# Nanobody variants against an oxidoreductase molybdopterin-binding domain-containing protein

The target was an oxidoreductase molybdopterin-binding domain-containing protein, possibly a single domain of it.

Target sequence: MKKILLGLSVLMITLTITVKTQAQSITISGEGITPLTITKGMFVDMKQVVVMAKAHDEKVHRYSGVTIADLLTKAGVMLGDSAKKHTVTSYIIVTAADNYKAIYTLAEIDPLFANRSIILADREDKKALPVQDGPFQIIVPGEKKHGRWIRQVTGIQVVQVK

Starting nanobody (VHH), numbered sequentially along the chain: EVQLVESGGGLVQPGGSLTLSCAASGFTFGDFIMAWYRQAPGKKRELVAAVSDTGTTNYMDSVKGRFTISRDNAKNSVYLQMNSLRAEDTAVYYCAAFDVINPGKEYWGQGTLVTVSS

Co-folded model of the target and the binder:
Amino acid sequence: MKKILLGLSVLMITLTITVKTQAQSITISGEGITPLTITKGMFVDMKQVVVMAKAHDEKVHRYSGVTIADLLTKAGVMLGDSAKKHTVTSYIIVTAADNYKAIYTLAEIDPLFANRSIILADREDKKALPVQDGPFQIIVPGEKKHGRWIRQVTGIQVVQVK
Amino acid sequence: EVQLVESGGGLVQPGGSLTLSCAASGFTFGDFIMAWYRQAPGKKRELVAAVSDTGTTNYMDSVKGRFTISRDNAKNSVYLQMNSLRAEDTAVYYCAAFDVINPGKEYWGQGTLVTVSS
Repeated sequence: MKKILLGLSVLMITLTITVKTQAQSITISGEGITPLTITKGMFVDMKQVVVMAKAHDEKVHRYSGVTIADLLTKAGVMLGDSAKKHTVTSYIIVTAADNYKAIYTLAEIDPLFANRSIILADREDKKALPVQDGPFQIIVPGEKKHGRWIRQVTGIQVVQVK
Repeated sequence: EVQLVESGGGLVQPGGSLTLSCAASGFTFGDFIMAWYRQAPGKKRELVAAVSDTGTTNYMDSVKGRFTISRDNAKNSVYLQMNSLRAEDTAVYYCAAFDVINPGKEYWGQGTLVTVSS
């Protein structure tokens, strides 16, 4: 009876470590802001929005998550009327787990300037994202190519042109 | 009470046209993505077309160029103009509304049958 409990404990620790390695957070950084790490728990408590977009599979999917604007605002980035000049001279670098990177101007993120919502999604059609894309993916509605739909996002860095 | 009421379905010959209409009530229409879905017998329900709260449209590939979705926020209505109909377009068509701000909040109509047959 005592011998069986030891074997199960070792297996459960191994599986737990593997699951924790997949549970991801996103670090938001930049000059003049305090670095902020957004955990999955923090993410799900933020205002959630829905966008429709055609994915690489050529199908229209419903994505839900948090706008990039709201992520940046949570990290202390100023947007809107009081920040217009800063917004037009700034961009973000989004980094994937494999170090693939893309940039977005802050103006295409700020709802004062842009009509579409670029979001960090954690769900596709009410389900968690596919493993190759998740846990977090950038969704850019209305773009013909998917090169800026950054998969497995780990970081967002705000940069101002000097 | 939320209602989505579809109309305009029917029997049509291949190459023909139909216009589907959906009248919405009981929610703030401008805050919703409006969509048409269809379900053929023995198949999964699939998205046909959607129009966002800001007017951005999306189509499944097999209907692009033949179908046009539009919305009239003053009339709380969404439309699907279907041209060059094919036998494979035969399905029950459902109007759907998805809340942009509250993911998971969605409303569905009862459906209208479209039959494309010679």

All structures and outcomes described here were predicted by computation, and none was checked in an experiment.

## Step 1: E106Q

With E106Q in CDR3, computed binding went down sharply from the starting design, which served as the first template. The binder's Glu106 had formed salt bridges with target Arg62 and Lys126, whereas the glutamine variant could not be placed on the target with confidence. Glutamine has nearly the same shape as glutamate but is neutral, so the negative charge was probably what these basic side chains required. The edit was dropped.

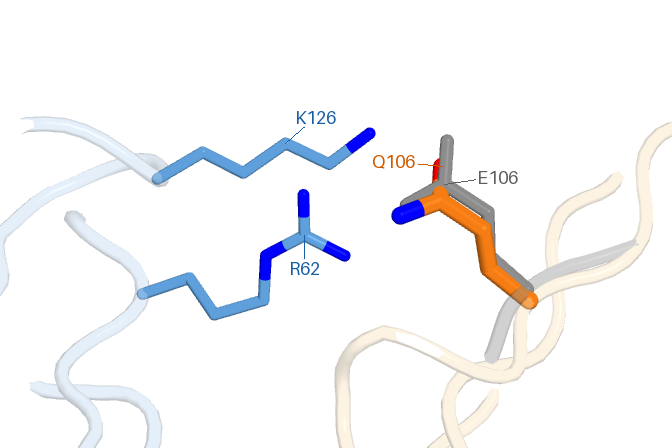
E106Q laid onto the template's pose, with the old side chain in gray, the new one in orange, and target Arg62 and Lys126 in blue. Each close-up shows one of several predicted models, with close polar atoms joined by dashes; the discussion ignores those that don't recur across predictions.

## Step 2: D31L

The CDR1 edit D31L ranked far higher than the starting design and was carried forward as the new template. It exchanged a small acidic side chain for a hydrophobic one, but neither Asp31 nor Leu31 of the binder kept up any consistent contact with the target. The contacts therefore did not explain the gain.

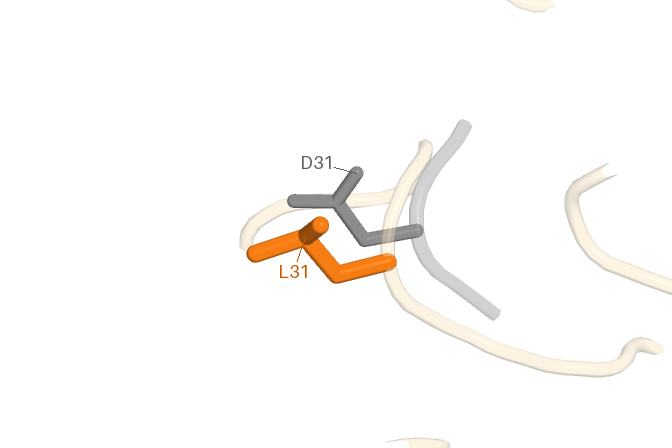
D31L in close-up, with no target residue near enough to be drawn.

## Step 3: D99V

The modelled interface deteriorated with D99V in CDR3, and the template was unchanged. Binder position 99 only grazed target Val50, whether as aspartate or as valine, but contacts shifted elsewhere. Binder Asn58 gained a hydrogen bond to the backbone of target Met52, binder Ile101 settled against target Lys47, and binder Asn102 made a main-chain hydrogen bond with target Gln48. Meanwhile, binder Pro103 lost its contact with target Ser64. The branched, nonpolar valine may have changed how the loop sat, at a cost that the new contacts did not cover.

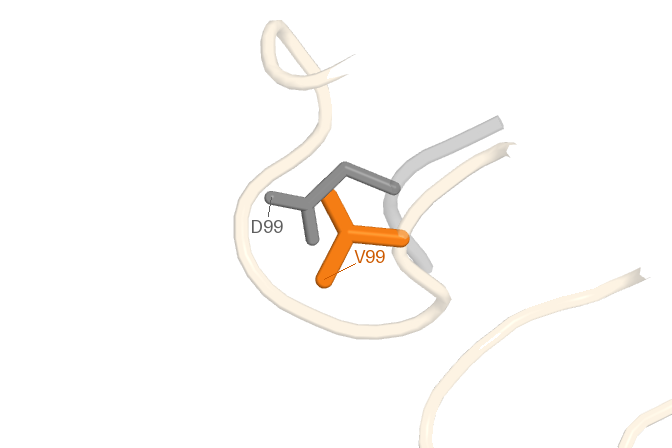
D99V in close-up, with no target residue within drawing range.

## Step 4: I33N

I33N, in CDR1, was expected to hurt badly and was not kept. The binder's Ile33 had rested against target Val50 and Met52, a hydrophobic patch on a strand. With asparagine there, no reliable binding arrangement emerged. A polar amide is a poor partner for such a surface, since it would give up water without finding side chains to hydrogen-bond with, and this was a likely cause of the loss.

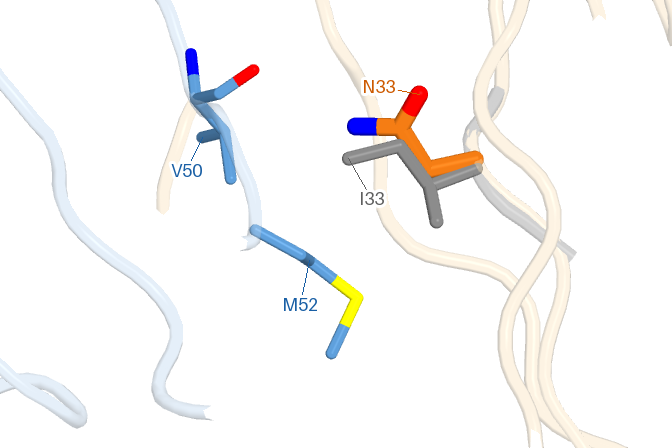
I33N laid onto the template's pose, beside target Val50 and Met52.

## Step 5: P103H

The variant carrying P103H in CDR3 ranked far lower than the template and was set aside. Binder Pro103 had nestled among target Gln48, Val50 and Ser64, and its replacement left the nanobody's position uncertain. Proline offers a compact nonpolar ring and also restrains the backbone. The larger, more polar histidine may have crowded the site, loosened the loop, or both.

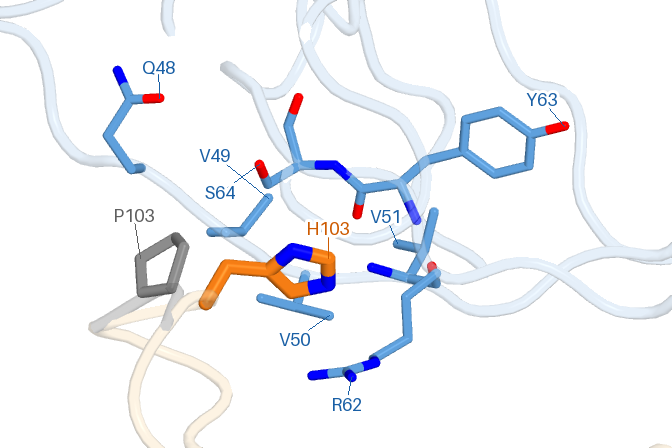
P103H superimposed on the template's pose, with target Gln48, Val49, Val50, Val51, Arg62, Tyr63 and Ser64.

## Step 6: I33L

Computed binding went down steeply with I33L, so the template kept its isoleucine. Where binder Ile33 had lain against target Val50 and Met52, the leucine variant gave no dependable complex. Leucine matches isoleucine in size and hydrophobicity but branches one carbon farther from the backbone. Taken with I33N, this suggested that the patch needed a particular shape as well as a nonpolar surface.

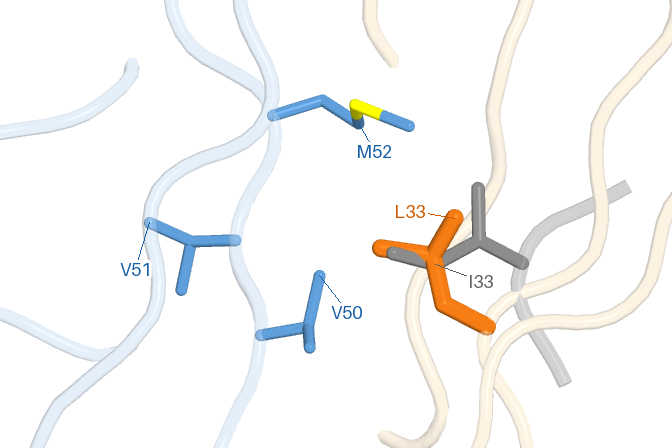
I33L with target Val50, Val51 and Met52.

## Step 7: V100L

V100L, in CDR3, made the modelled interface deteriorate severely and was discarded. The backbone of binder Val100 had been hydrogen-bonded to the backbone of target Val50, and with leucine the binding mode became unclear. Leucine has the same main-chain groups, so any effect on that bond would have been indirect. Valine's beta-branched side chain favors an extended backbone and may have held this part of the loop in line with the target strand.

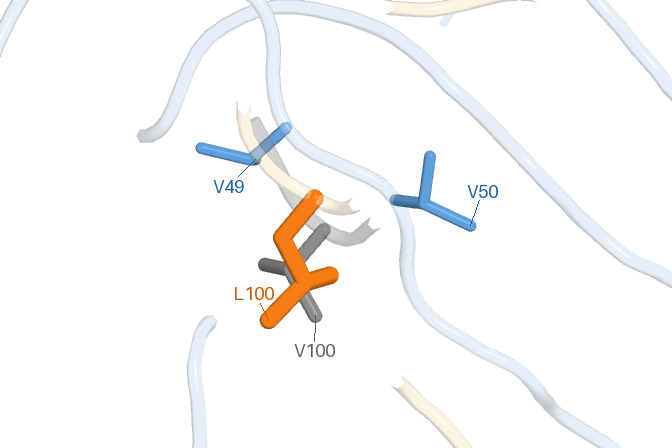
V100L laid onto the template's pose, next to target Val49 and Val50.

## Step 8: F98Y

The CDR3 edit F98Y ranked much lower, leaving the template as it was. The ring of binder Phe98 had lain against target Arg62, a pairing in which an aromatic face can stabilize a positive charge. Tyrosine added only a hydroxyl, yet the variant had no trustworthy placement on the target. There may have been no room, or no hydrogen-bond partner, for a polar group at the tip of the ring.

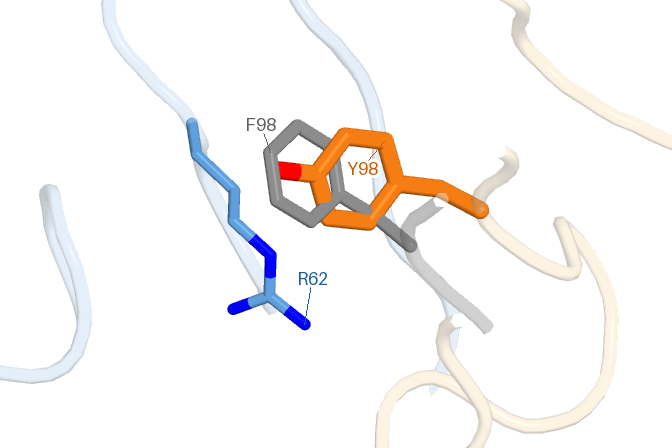
F98Y beside target Arg62.

## Step 9: A50L

A50L, in CDR2, was expected to hurt greatly and was not carried forward. The methyl group of binder Ala50 had sat against target Met52, while the leucine variant failed to settle into a convincing complex. A hydrophobic side chain suits methionine in principle, so size was the likelier problem. Leucine probably took up space that the target needed in order to approach.

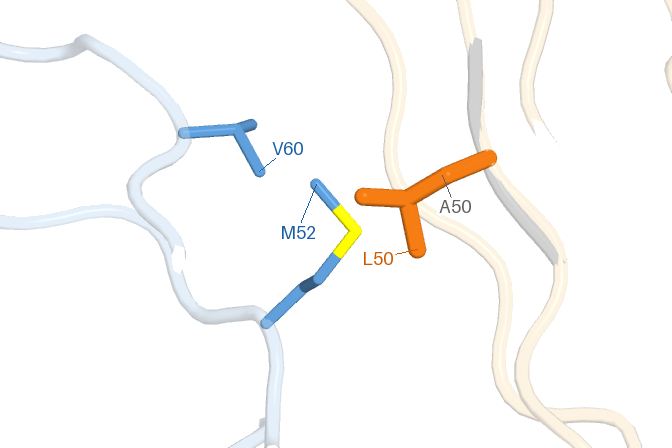
A50L superimposed on the template's pose, with target Met52 and Val60.

## Step 10: E106Q

E106Q, now made on the template containing D31L, again sent computed binding far down and was dropped. Without the charge that had paired binder Glu106 with target Arg62 and Lys126, the complex was once more poorly defined. Whatever the binder's Leu31 contributed, it apparently could not substitute for those salt bridges.

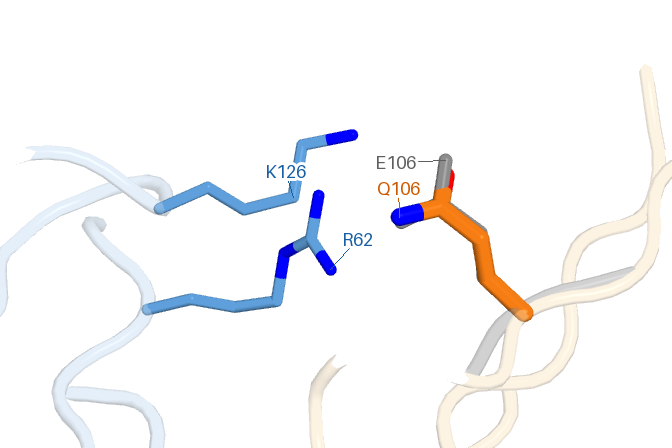
E106Q laid onto the pose of the D31L template, with target Arg62 and Lys126.

## Step 11: G104D

The modelled interface improved with G104D in CDR3, and the edit joined D31L in the template. Binder Gly104 had only brushed target Lys126, whereas Asp104 formed a salt bridge with target Arg123. Binder Glu106 also came to lie closely against target Lys126, while the framework residue Leu47 lost contact with target Met52. The gain plausibly came from bringing another carboxylate to the target's basic cluster of Arg62, Arg123 and Lys126.

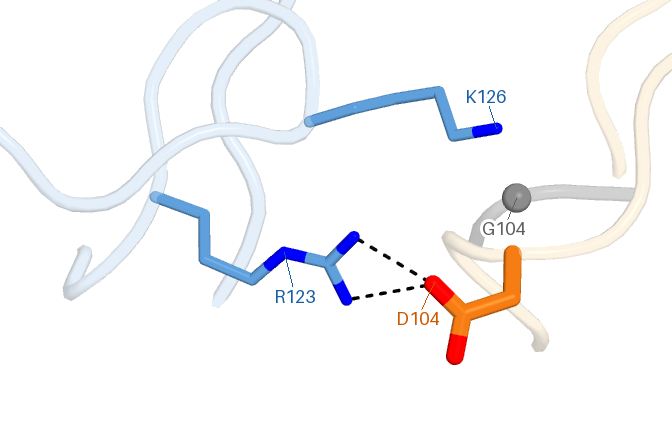
G104D with target Arg123 and Lys126.

## Step 12: Y59N

Y59N, in CDR2, ranked lower than the new template and was not kept. Both Tyr59 and Asn59 of the binder made only marginal contact with target Lys54 and Val60. Binder Leu47 regained its contact with target Met52, which offered no explanation for a decline. The aromatic ring may instead have supported the nanobody's own structure around CDR2.

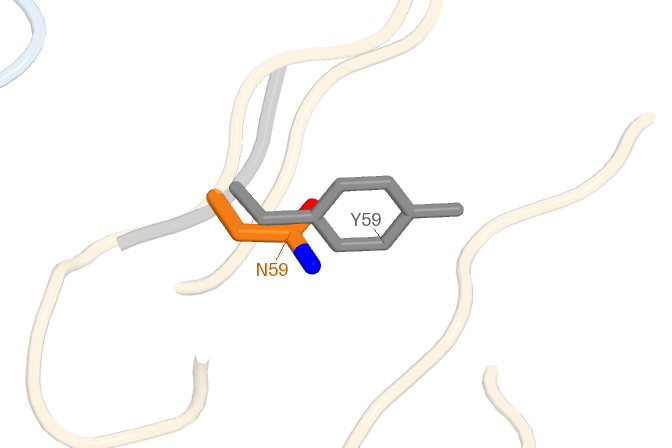
Y59N in close-up, with no target residue close enough to appear.

## Step 13: I101Y

Computed binding went up with I101Y in CDR3, which was added to the template alongside D31L and G104D. Binder Ile101 had scarcely reached target Lys47 and Gln48, but Tyr101 lay against target Lys47 and Val49. Its longer, flat side chain can cover both the hydrocarbon stem of a lysine and a nearby valine, and this added packing probably accounted for the gain.

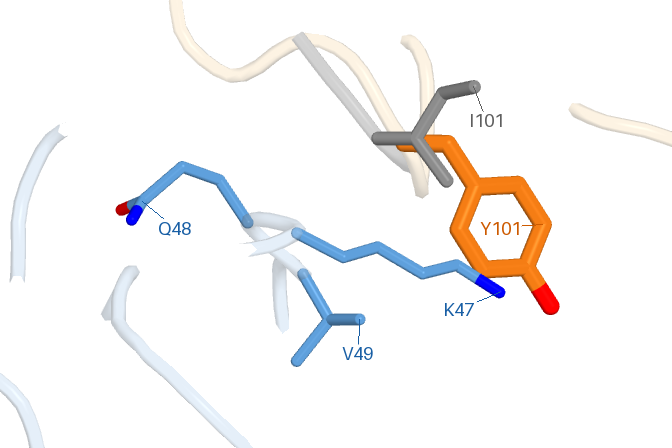
I101Y with target Lys47, Gln48 and Val49.

## Step 14: Y59F

Y59F left computed binding essentially unchanged, and the template retained tyrosine. Binder Phe59 skimmed target Lys54 and Val60 just as Tyr59 had, and the neighboring Asn58 picked up a contact with target Met52. Compared with Y59N, this suggested that the ring was useful at this position and the hydroxyl dispensable.

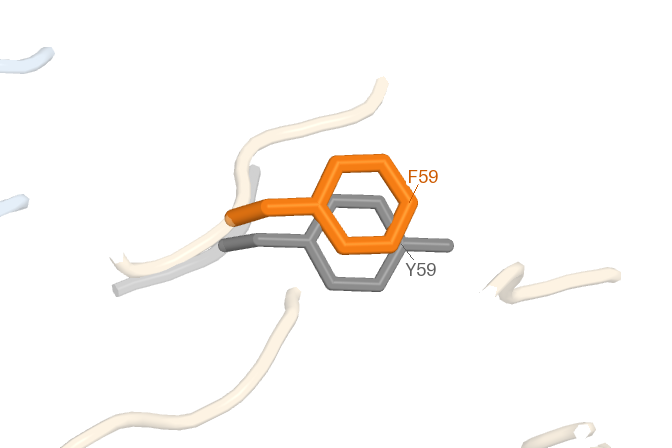
Y59F in close-up, with no target residue near enough to be shown.

## Step 15: D99R

With D99R the modelled interface deteriorated sharply, and the edit was dropped. Binder Arg99, like Asp99, had only a glancing contact with target Val50. Farther along CDR3, Asp104 lost its salt bridge with target Arg123, and Pro103 came away from target Ser64. Binder Asn58 gained packing against target Met52, and binder Asn102 gained a main-chain hydrogen bond with target Gln48. The changes at Asn102 and Pro103 echoed D99V, pointing again to a shifted loop. A positive charge may also have been unwelcome near so basic a surface.

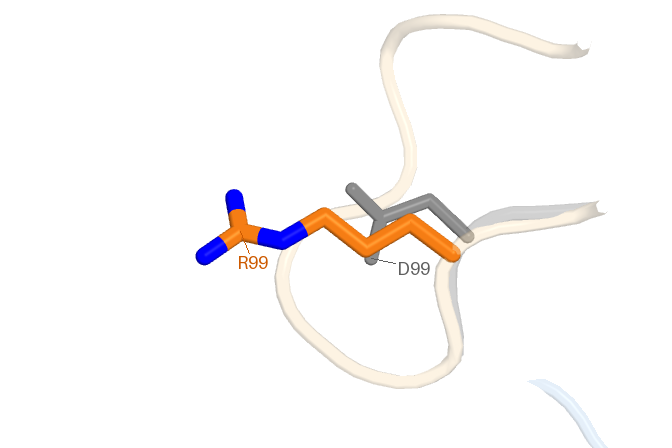
D99R in close-up, with the target too distant for any residue to be drawn.

## Step 16: D99P

D99P was expected to hurt and did not enter the template. Binder position 99 still only grazed target Val50, and no contacts changed elsewhere, so they left the result unexplained. Proline removed both the carboxylate and the backbone amide hydrogen, either of which might have helped to organize CDR3.

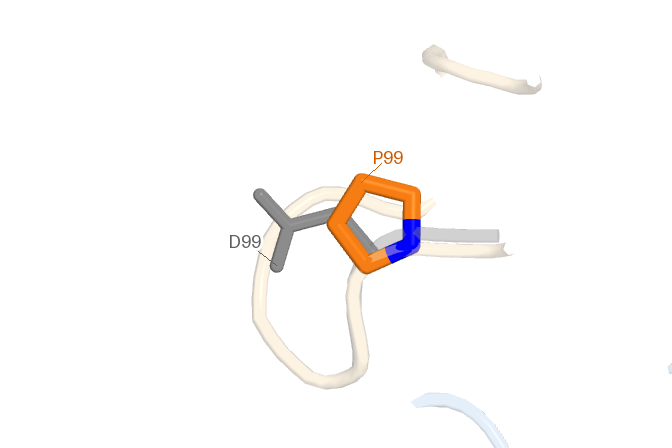
D99P in close-up, with no target residue in drawing range.

## Step 17: D99T

The D99T variant ranked far lower and was set aside. Although binder Asp99 had hardly met target Val50, threonine there left the nanobody without a well-defined position on the target. Valine, arginine, proline and threonine had all fared worse than aspartate, which suggested a role for its carboxylate in loop shape or overall charge. Why threonine cost more than the similarly shaped valine was not evident.

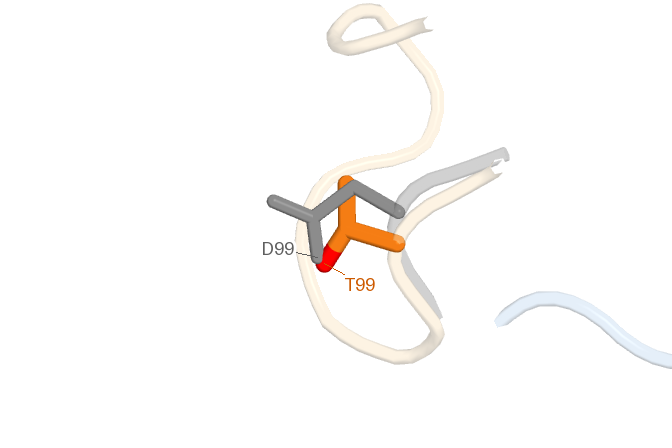
D99T in close-up, with no target residue near enough to be included.

## Step 18: I33L

Repeated on the template carrying D31L, G104D and I101Y, I33L again drove computed binding far down and was not kept. This time the contacts could be compared: binder Ile33 had packed against target Val50 and Met52, whereas Leu33 retained only Met52. This supported the inference that isoleucine's branching let it span the patch in a way that leucine could not.

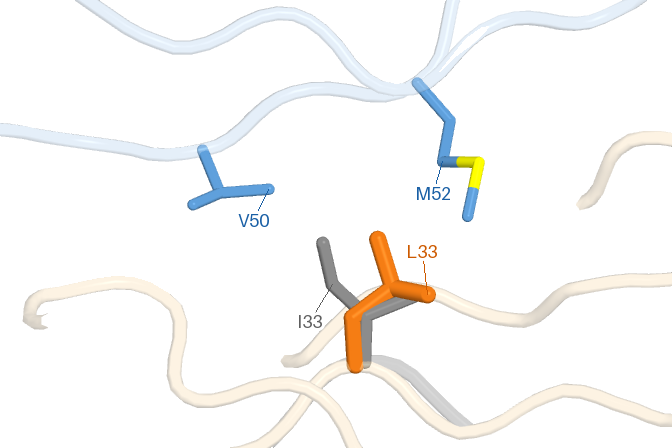
I33L with target Val50 and Met52.

## Final design: D31L, G104D and I101Y

The best design of the series combined D31L, G104D and I101Y. It ranked far higher than the starting nanobody, and its interface was predicted with confidence.

Final sequence: EVQLVESGGGLVQPGGSLTLSCAASGFTFGLFIMAWYRQAPGKKRELVAAVSDTGTTNYMDSVKGRFTISRDNAKNSVYLQMNSLRAEDTAVYYCAAFDVYNPDKEYWGQGTLVTVSS

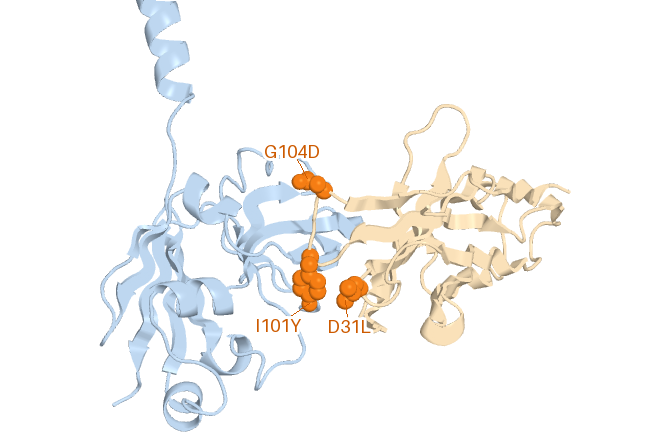
The whole final complex, with the target in pale blue, the binder in pale orange, and the side chains changed by D31L, G104D and I101Y as orange spheres.

## What the predictions favored

The predictions favored closely fitted nonpolar side chains over the target's Val50, Met52 and Val60. On the binder this meant isoleucine at 33 and a small residue at 50, with Leu47 and Asn58, neither of them varied, covering target Val60. In CDR3, Val100 paired with the backbone of target Val50, compact Pro103 sat among target Gln48, Val50 and Ser64, and aromatic Tyr101 extended the packing to target Lys47 and Val49.

The target's basic residues were best met by acidic ones: binder Glu106 for Arg62 and Lys126, and binder Asp104 for Arg123. The binder's untested Asp61 likewise paired with target Lys54, and its Phe98 laid a plain aromatic ring against target Arg62. Among binder positions with little direct contact, the predictions preferred leucine to aspartate at 31, an aromatic ring at 59 and aspartate at 99.

The binder changes to avoid, on these predictions, were neutralizing Glu106, replacing Asp99, enlarging Ala50 or Pro103, and making Ile33 polar. Even the conservative edits I33L, V100L and F98Y were expected to hurt greatly. The gains all came from positions that had previously made little or no contact with the target.